Substitutions in a minibinder against arabinose 5-phosphate isomerase KdsD

The binder covered a mostly helical surface of KdsD from Gammaproteobacteria, where a patch of leucine and isoleucine side chains lay among charged and polar residues.

Target sequence: MLLRVSDLMHQGDRLPRVASGSPLRDALLEITRQGLGFTCVVDPDDRLVGVYTDGDLRRTLDQHADLSGLKVDDVMTAPGKRISPDTLAAEAVRIMEDNRITALAVVDDEGHPVGALHMHDLLASGVI

Starting minibinder, 76 residues: SSEEELREIKAAAVFHLLQQYFRDGDEETKREIESLAKFLPPEIREKSLSFIEEFEEGKNPEELAEELQEYFESLV

Folding the sequences together gives this model.
């Protein structure tokens, strides 16, 4: 399969993102709204500084009896696994499998999120 | 307030876990939903558990996801 990540990724208004320093509540709302199982966390320059994922949520719930006052930065995966839009879709599958993750942030050469890719997008495309 | 924030976080977590459950039917995810739902207002708890029941009765997961999104948006 010769598809690239840019052929399959969610972008624009479909790119889940929250600002670094956001309350955990806001990250969870963004994840729920976008439906991709994660959100990018960006600094004021719109550079990716981390991701908050399904796995992070499960760990947060396990490790924190009181969730009030948590910021997404306190519990996110940083720096977070990321790929280029030019990455082959098959390589994205391998990265997801090797790291046991189901979604990836797609960043440009300057570290700005330009897309989001979920394993279901790869399944729907026939890559796997 | 701190208490209201915690309740909102748990509700958001439950809705996110429901989206996950509709994708794969994972029993661990179901158990997490049920555990968190105990701390939600009764109306939200009952609605969340009804989504589980409908999924298990064979309702279309895409239809359930749309209904869940509509319900979530009605609360925020």
């Amino acid at each position: 399969m010769l598809l690239r990540v840019s052929d399959l990724m969610h972008q624009g208004d479909r790119l889940p993102r929250v600002a670094s320093g956001s309350p955990l509540r806001d990250a969870l709302l963004e994840i729920t709204r976008q439906g991709l199982g994660f959100t990018c966390v960006v600094d004021p320059d719109d550079r990716l500084v981390g991701v908050y994922t399904d796995g992070d949520l499960r760990r947060t719930l396990d490790q924190h009896a009181d969730l009030s006052g948590l910021k997404v930065d306190d519990v996110m995966t940083a720096p977070g696994k990321r790929i280029s839009p030019d990455t082959l879709a098959a390589e994205a599958v391998r990265i997801m499998e090797d790291n046991r993750i189901t979604a990836l942030a797609v960043v440009d050469d300057e570290g700005h999120p330009v897309g989001a890719l979920h394993m279901h997008d790869l399944l729907a495309s026939g890559v796997i | 307030s701190s208490e209201e924030e915690l309740r909102e976080i748990k509700a958001a977590a439950v809705f996110h876990l429901l989206q996950q459950y509709f994708r794969d039917g994972d029993e661990e995810t179901k158990r997490e939903i049920e555990s968190l739902a105990k701390f939600l207002p009764p109306e939200i708890r009952e609605k969340s558990l009804s989504f589980i029941e409908e999924f298990e009765e064979g309702k279309n997961p895409e239809e359930l996801a749309e209904e869940l999104q509509e319900y979530f948006e009605s609360l925020v």

The binder's first helix ran across target Leu28, Leu29, Ile31, Leu57 and Leu67. Its second helix met target Arg58 and Leu61, and its fourth reached target Leu29 and Thr32. All structures were computed, and the effect of each change was inferred from the modelled interface rather than measured. Every candidate was made by substituting binder residues in the working design, the best sequence up to that point.

1. Glu8Gln + Ile9Leu was predicted to bind worse than the starting design. In the first helix, Glu8 had formed a salt bridge with target Arg25, while Ile9 had rested against target Arg25, Leu28 and Leu67. Removing the charge may have been costly, but the candidate could not be placed reliably, so its new contacts were unknown.

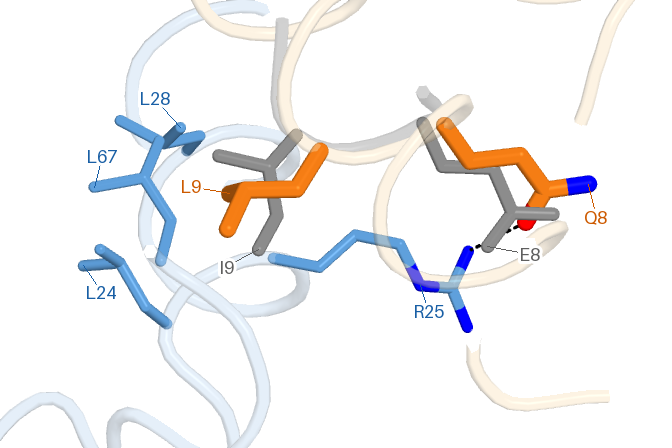
Glu8Gln + Ile9Leu, with old side chains in gray, new ones in orange, and target Leu24, Arg25, Leu28 and Leu67 in blue. Throughout, dashed lines are the polar contacts of just the one model drawn; the text goes by what most predictions agree on, which may be fewer bonds.

2. With Leu6Phe + Gln69Trp, predicted affinity decreased. Leu6 had touched target Leu67, and Gln69, in the fourth helix, had grazed target Thr32 and Arg33. Both replacements were bulky aromatics, but there was no dependable model to show whether either crowded the interface.

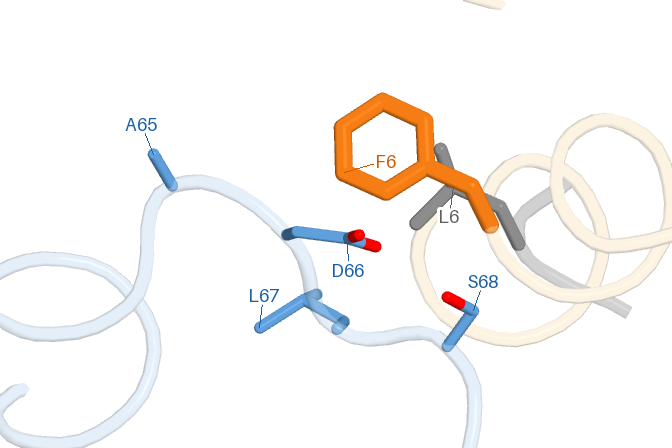
Leu6Phe beside target Asp66, Leu67 and Ser68.

3. Ala12Met left predicted affinity about the same and was not kept. Ala12 had contacted target Leu28 and Leu29, with a backbone hydrogen bond to target Thr32. Methionine retained both leucines and reached target Arg25, but the hydrogen bond disappeared, as did binder Glu8's packing against that arginine. Gains and losses may have cancelled.

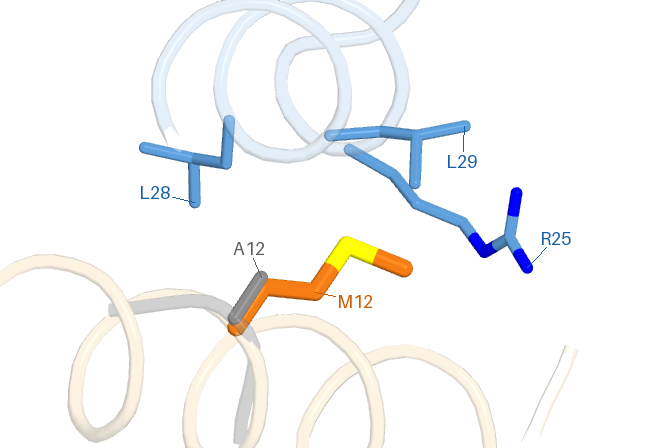
Ala12Met with target Arg25, Leu28 and Leu29.

4. Glu5Leu + Phe72Asp was predicted to bind far worse. Glu5 had lain against target Ser68, and Phe72 had covered target Leu29 and Thr32. No trustworthy arrangement emerged. Putting a carboxylate where a ring had covered nonpolar surface was a plausible cause, though it was not tested alone.

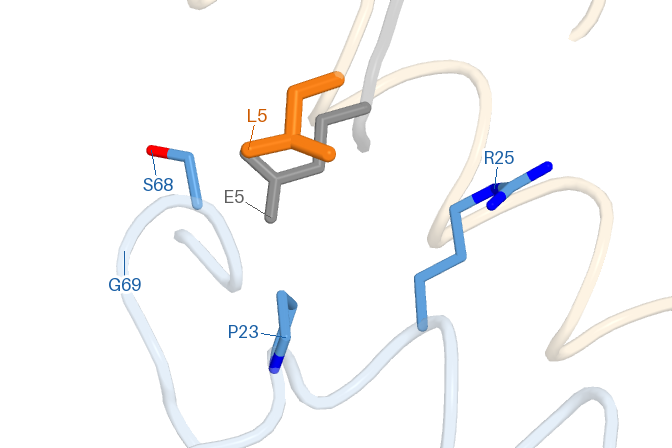
Glu5Leu near target Arg25 and Ser68.

5. Glu5Lys + Arg23Glu + Glu32Lys caused a large decrease in predicted affinity. Arg23 had hydrogen-bonded to target His118 and the backbone of target Gly35, and binder Glu32 had formed a salt bridge with target Arg58. The charge reversals probably disrupted these pairings, although the new complex was too uncertain to inspect.

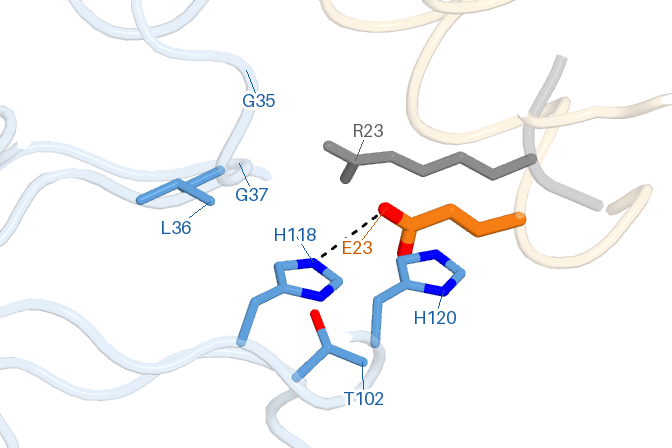
Arg23Glu with target Gly35, His118 and His120.

6. Ala12Asp + Glu32Asp + Phe72His was predicted to bind much worse, with no reliable placement. Judging from the earlier structure, it put a charge beside target Leu28 and Leu29, shortened the partner of target Arg58, and made the ring over target Thr32 more polar. Any of these could have contributed.

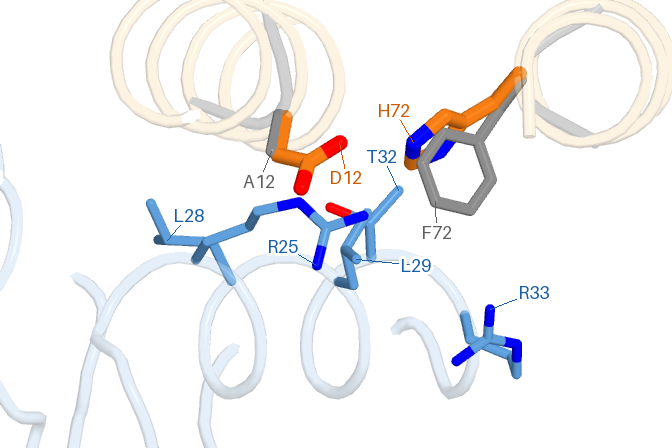
Ala12Asp + Phe72His laid onto the earlier design's pose, near target Leu28, Leu29 and Thr32.

7. Ile9Leu + His16Ile was predicted to bind far better and became the working design. Leu9 kept the old isoleucine's contacts and added target Leu24. His16, in the middle of the first helix, had hydrogen-bonded to target Asp54. Isoleucine gave up that bond, retained target Ile31 and Leu57, and gained target Leu28 and Thr32. Binder Phe15 also settled against target Thr32, and binder Gln69 against target Arg33. A nonpolar residue at position 16 seemed to suit its mostly hydrophobic neighbors, but neither substitution was isolated.

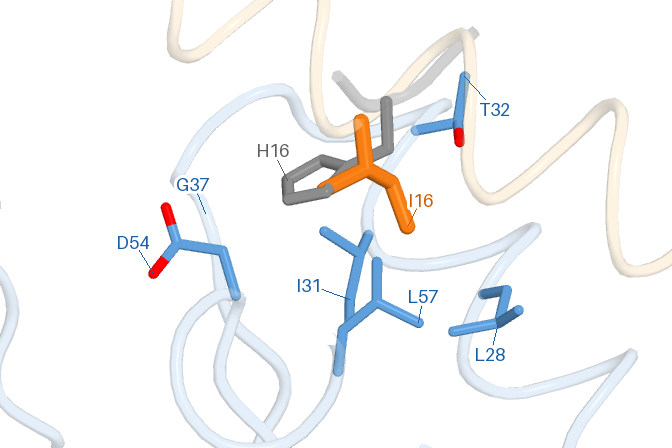
His16Ile among target Leu28, Ile31, Thr32, Asp54 and Leu57.

8. Ile16Val + Gln20Leu lowered predicted affinity. Valine, one carbon smaller, still reached target Leu28, Ile31 and Leu57 but lost target Thr32. Gln20 had only brushed target Asp54 and Arg58, whereas leucine lay against the aspartate. Looser packing or a nonpolar group beside a charge could have explained the decrease.

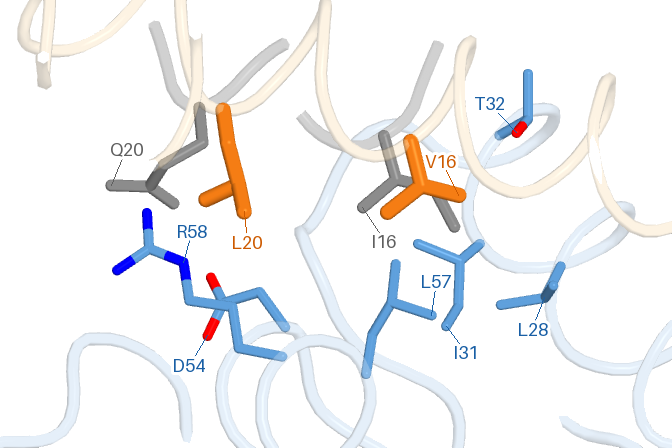
Ile16Val + Gln20Leu with target Leu28, Ile31, Thr32, Asp54 and Leu57.

9. Gln20Lys increased predicted affinity and was carried forward. Lysine lay against target Asp54, which also gained a salt bridge from binder Arg23 and contact with binder Ile16, while binder Leu17 met target Leu57. Positive charge near the aspartate apparently outweighed both the closeness of target Arg58 and the loss of that arginine's hydrogen bond with binder Thr29.

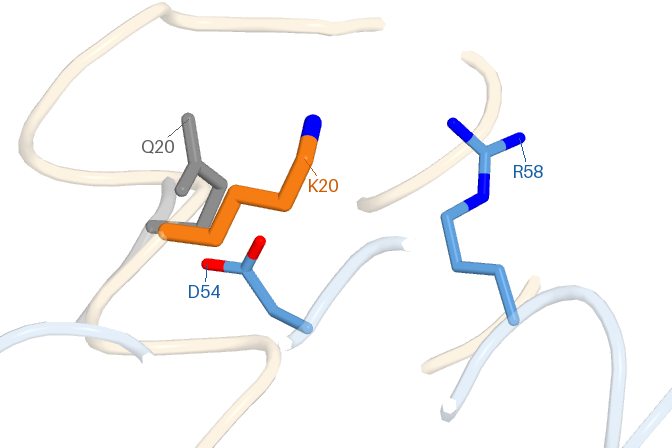
Gln20Lys beside target Asp54 and Arg58.

10. For Lys20Leu + Arg23Asn + Glu62Met, predicted affinity fell sharply. Leu20 still touched target Asp54, but Asn23 lost the salt bridge to it and the hydrogen bonds to target Gly35 and His118. In the fourth helix, Met62 lost the glutamate's hydrogen bond to target His120. The combined loss of polar interactions probably accounted for the drop.

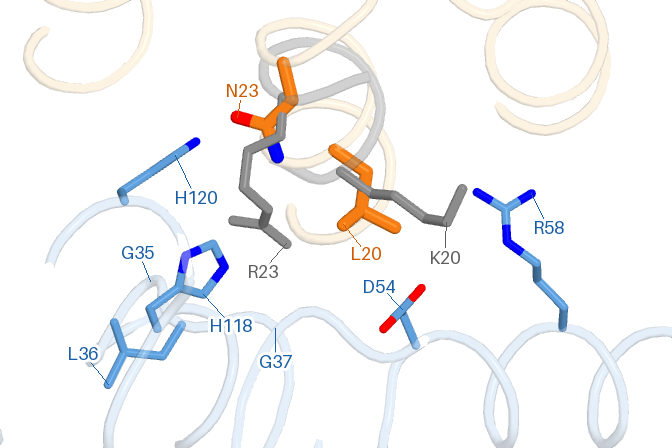
Lys20Leu + Arg23Asn with target Gly35, Asp54, His118 and His120.

11. Leu9Phe + Arg23Leu + Phe72Arg was predicted to bind far worse. Phe9 left target Arg25 and reached further residues, including target Leu57 and Leu61. Leu23, however, could make none of the arginine's polar bonds, and Arg72 lost target Leu29 and Arg33 while hydrogen-bonding to the backbone of target Thr32. Wider contact at one position evidently did not offset the other changes.

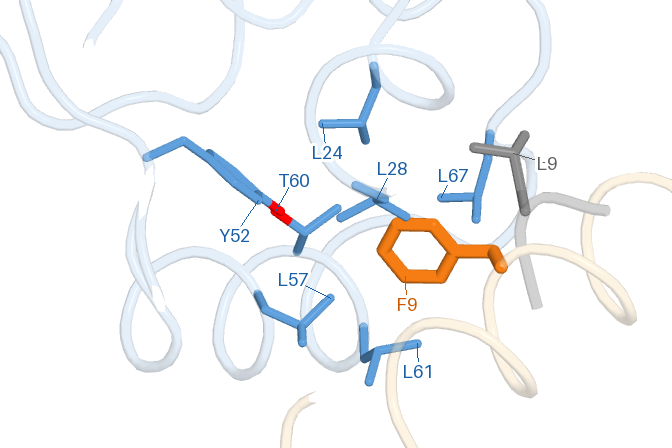
Leu9Phe among target Leu24, Leu28, Leu57, Leu61 and Leu67.

12. Ile16Glu alone greatly decreased predicted affinity. Isoleucine had sat among target Leu28, Ile31, Thr32, Asp54 and Leu57, and with glutamate the binder found no convincing position. The likely cost was burying a charge among hydrocarbon side chains and next to another acid.

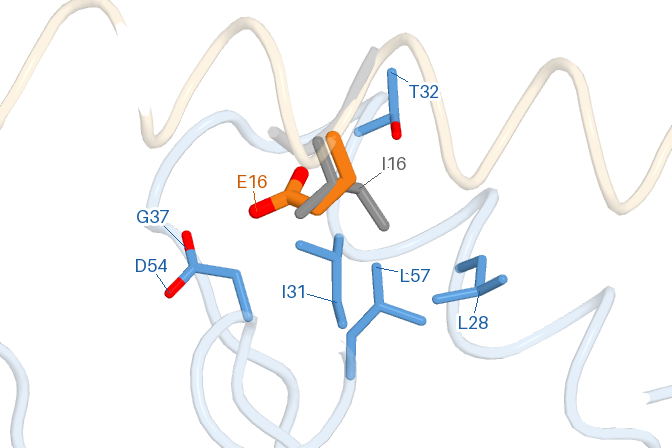
Ile16Glu with target Leu28, Ile31, Asp54 and Leu57.

13. Leu6Val + Leu9Met + Ala13Lys was predicted to bind much worse. Val6 lost a faint contact with the target loop around Leu67, and Met9 exchanged target Arg25 for target Leu28. Lys13 touched target Leu57 as alanine had, but binder Phe15, Ile16 and Leu17 each lost packing. A long, charged residue on the hydrophobic patch may have disturbed the helix's fit.

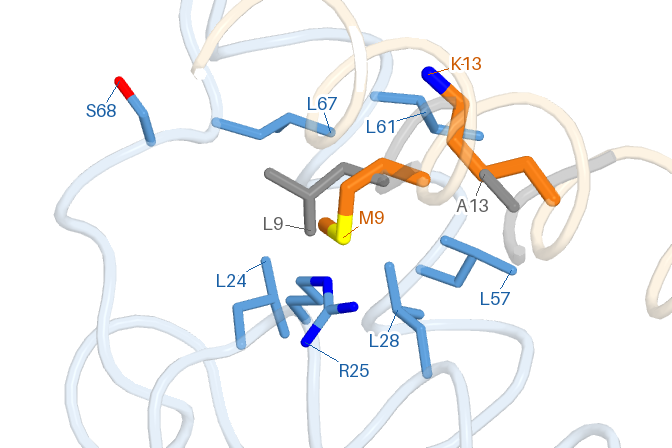
Leu9Met + Ala13Lys near target Leu24, Leu28, Leu57 and Leu67.

14. After Ala13Leu + Phe72Leu, predicted affinity decreased. Leu13 extended beyond target Leu57 to target Arg58 and Leu61, while Leu72 only skimmed target Thr32, giving up the ring's broader contact. The binder shifted, gaining contacts with target Leu61 but separating its Ile16 from target Leu28. Extra bulk at position 13, reduced bulk at 72, or both may have moved it.

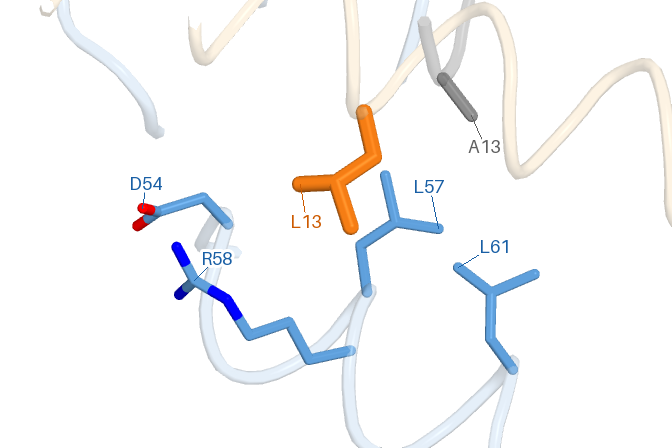
Ala13Leu beside target Leu57, Arg58 and Leu61.

15. Ile16Trp + Glu28Asp was predicted to bind far worse. Tryptophan reached target Gly37, Tyr52 and Thr53 and hydrogen-bonded to target Asp54, but binder Arg23 lost its salt bridge to that aspartate. In the second helix, the shorter Asp28 no longer reached target Arg58. The indole may have been too large to leave neighboring interactions intact, though its effect was not separable.

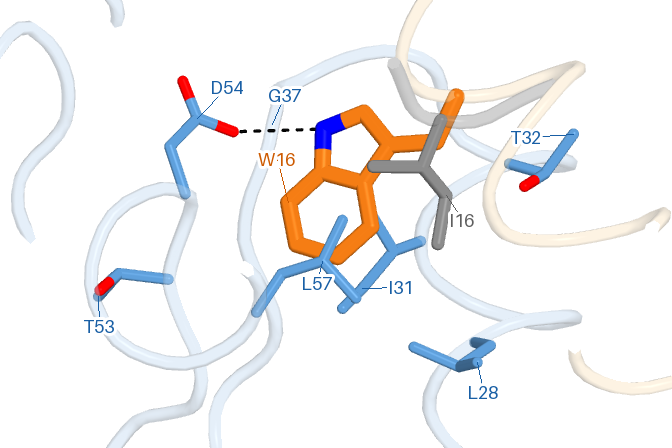
Ile16Trp among target Leu28, Ile31, Gly37, Thr53, Asp54 and Leu57.

16. Leu9Ile + Ile16Glu + Lys20Gln brought a steep decrease in predicted affinity. Ile9 lost target Leu24, and Gln20 replaced lysine's charge with hydrogen bonds to target Asp54 and Arg58. Glu16 hydrogen-bonded to target Thr32, but lost target Leu28 and sat near the negative charge of target Asp54. This fitted the repulsion inferred for Ile16Glu alone.

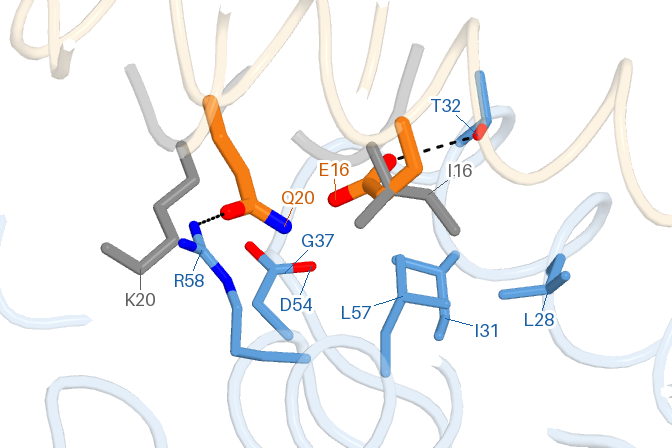
Ile16Glu + Lys20Gln with target Leu28, Thr32, Asp54 and Arg58.

17. Ala12Met + Glu28Arg + Glu32His was predicted to bind better and became the working design. Met12 extended alanine's contact with target Leu28 to target Arg25 and Leu29. Binder Glu32 had paired with target Arg58 but lain near the like charge of target Asp62. Histidine instead hydrogen-bonded to that aspartate and rested on target Arg58 and Leu61. Binder Arg28 formed a salt bridge with target Asp62 while staying against target Arg58, despite their shared charge. Binder Gln19 and Arg23 lost hydrogen bonds to the target backbone. Since Ala12Met had been neutral earlier, better pairing with target Asp62 was a plausible explanation, although that earlier test used a different background.

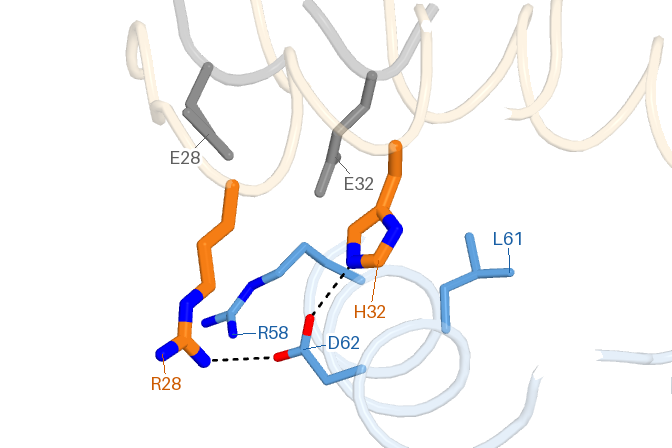
Glu28Arg + Glu32His with target Arg58, Leu61 and Asp62.

18. Leu18Met + Ala37Ser made essentially no difference to predicted affinity and was not adopted. These positions, in the first and second helices, had no consistent contact with the target before or after, which probably explained their tolerance.

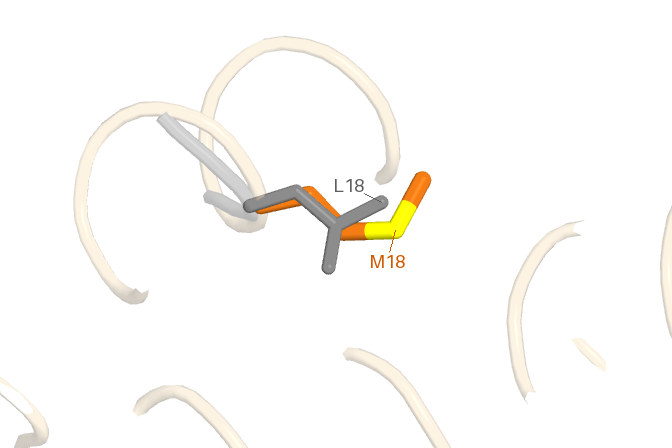
Leu18Met, with no target residue close enough to be drawn.

The best design overall was candidate 17, which was predicted to bind far better than the start. It carried Ile9Leu + Ala12Met + His16Ile + Gln20Lys + Glu28Arg + Glu32His.

Final sequence: SSEEELRELKAMAVFILLQKYFRDGDERTKRHIESLAKFLPPEIREKSLSFIEEFEEGKNPEELAEELQEYFESLV

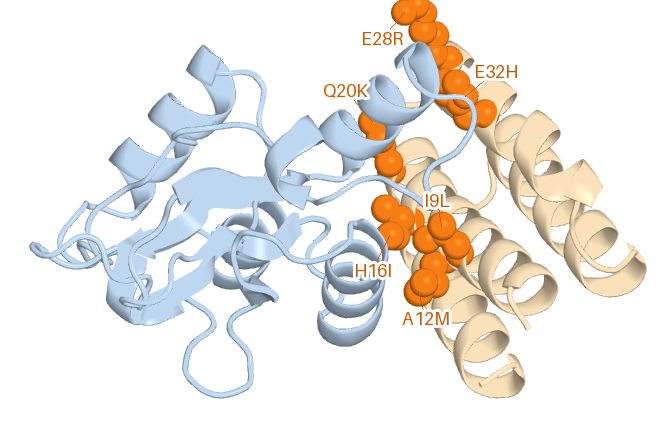
The final complex, with the target in pale blue, the binder in pale orange, and side chains that differ from the start as orange spheres.

On this target, the predictions favored a nonpolar face on the binder's first helix, with Leu9, Met12, Ile16 and Leu17 covering target Leu28, Leu29, Ile31, Leu57 and Leu67, and binder Phe15 and Phe72 against target Thr32. Binder position 16 did best with isoleucine, position 12 accepted alanine or methionine, and position 13 stayed small. Around this patch, the predictions favored partners for the target's acids: binder Lys20 and Arg23 at target Asp54, and binder Arg28 and His32 at target Asp62. Binder Asp26 supplied a salt bridge to target Arg58.

The clearest thing to avoid was an acid at binder position 16. Candidates that placed valine or tryptophan there, enlarged binder Ala13, or replaced binder Arg23 or Phe72 were also predicted to bind worse, although each of those changes came with other substitutions.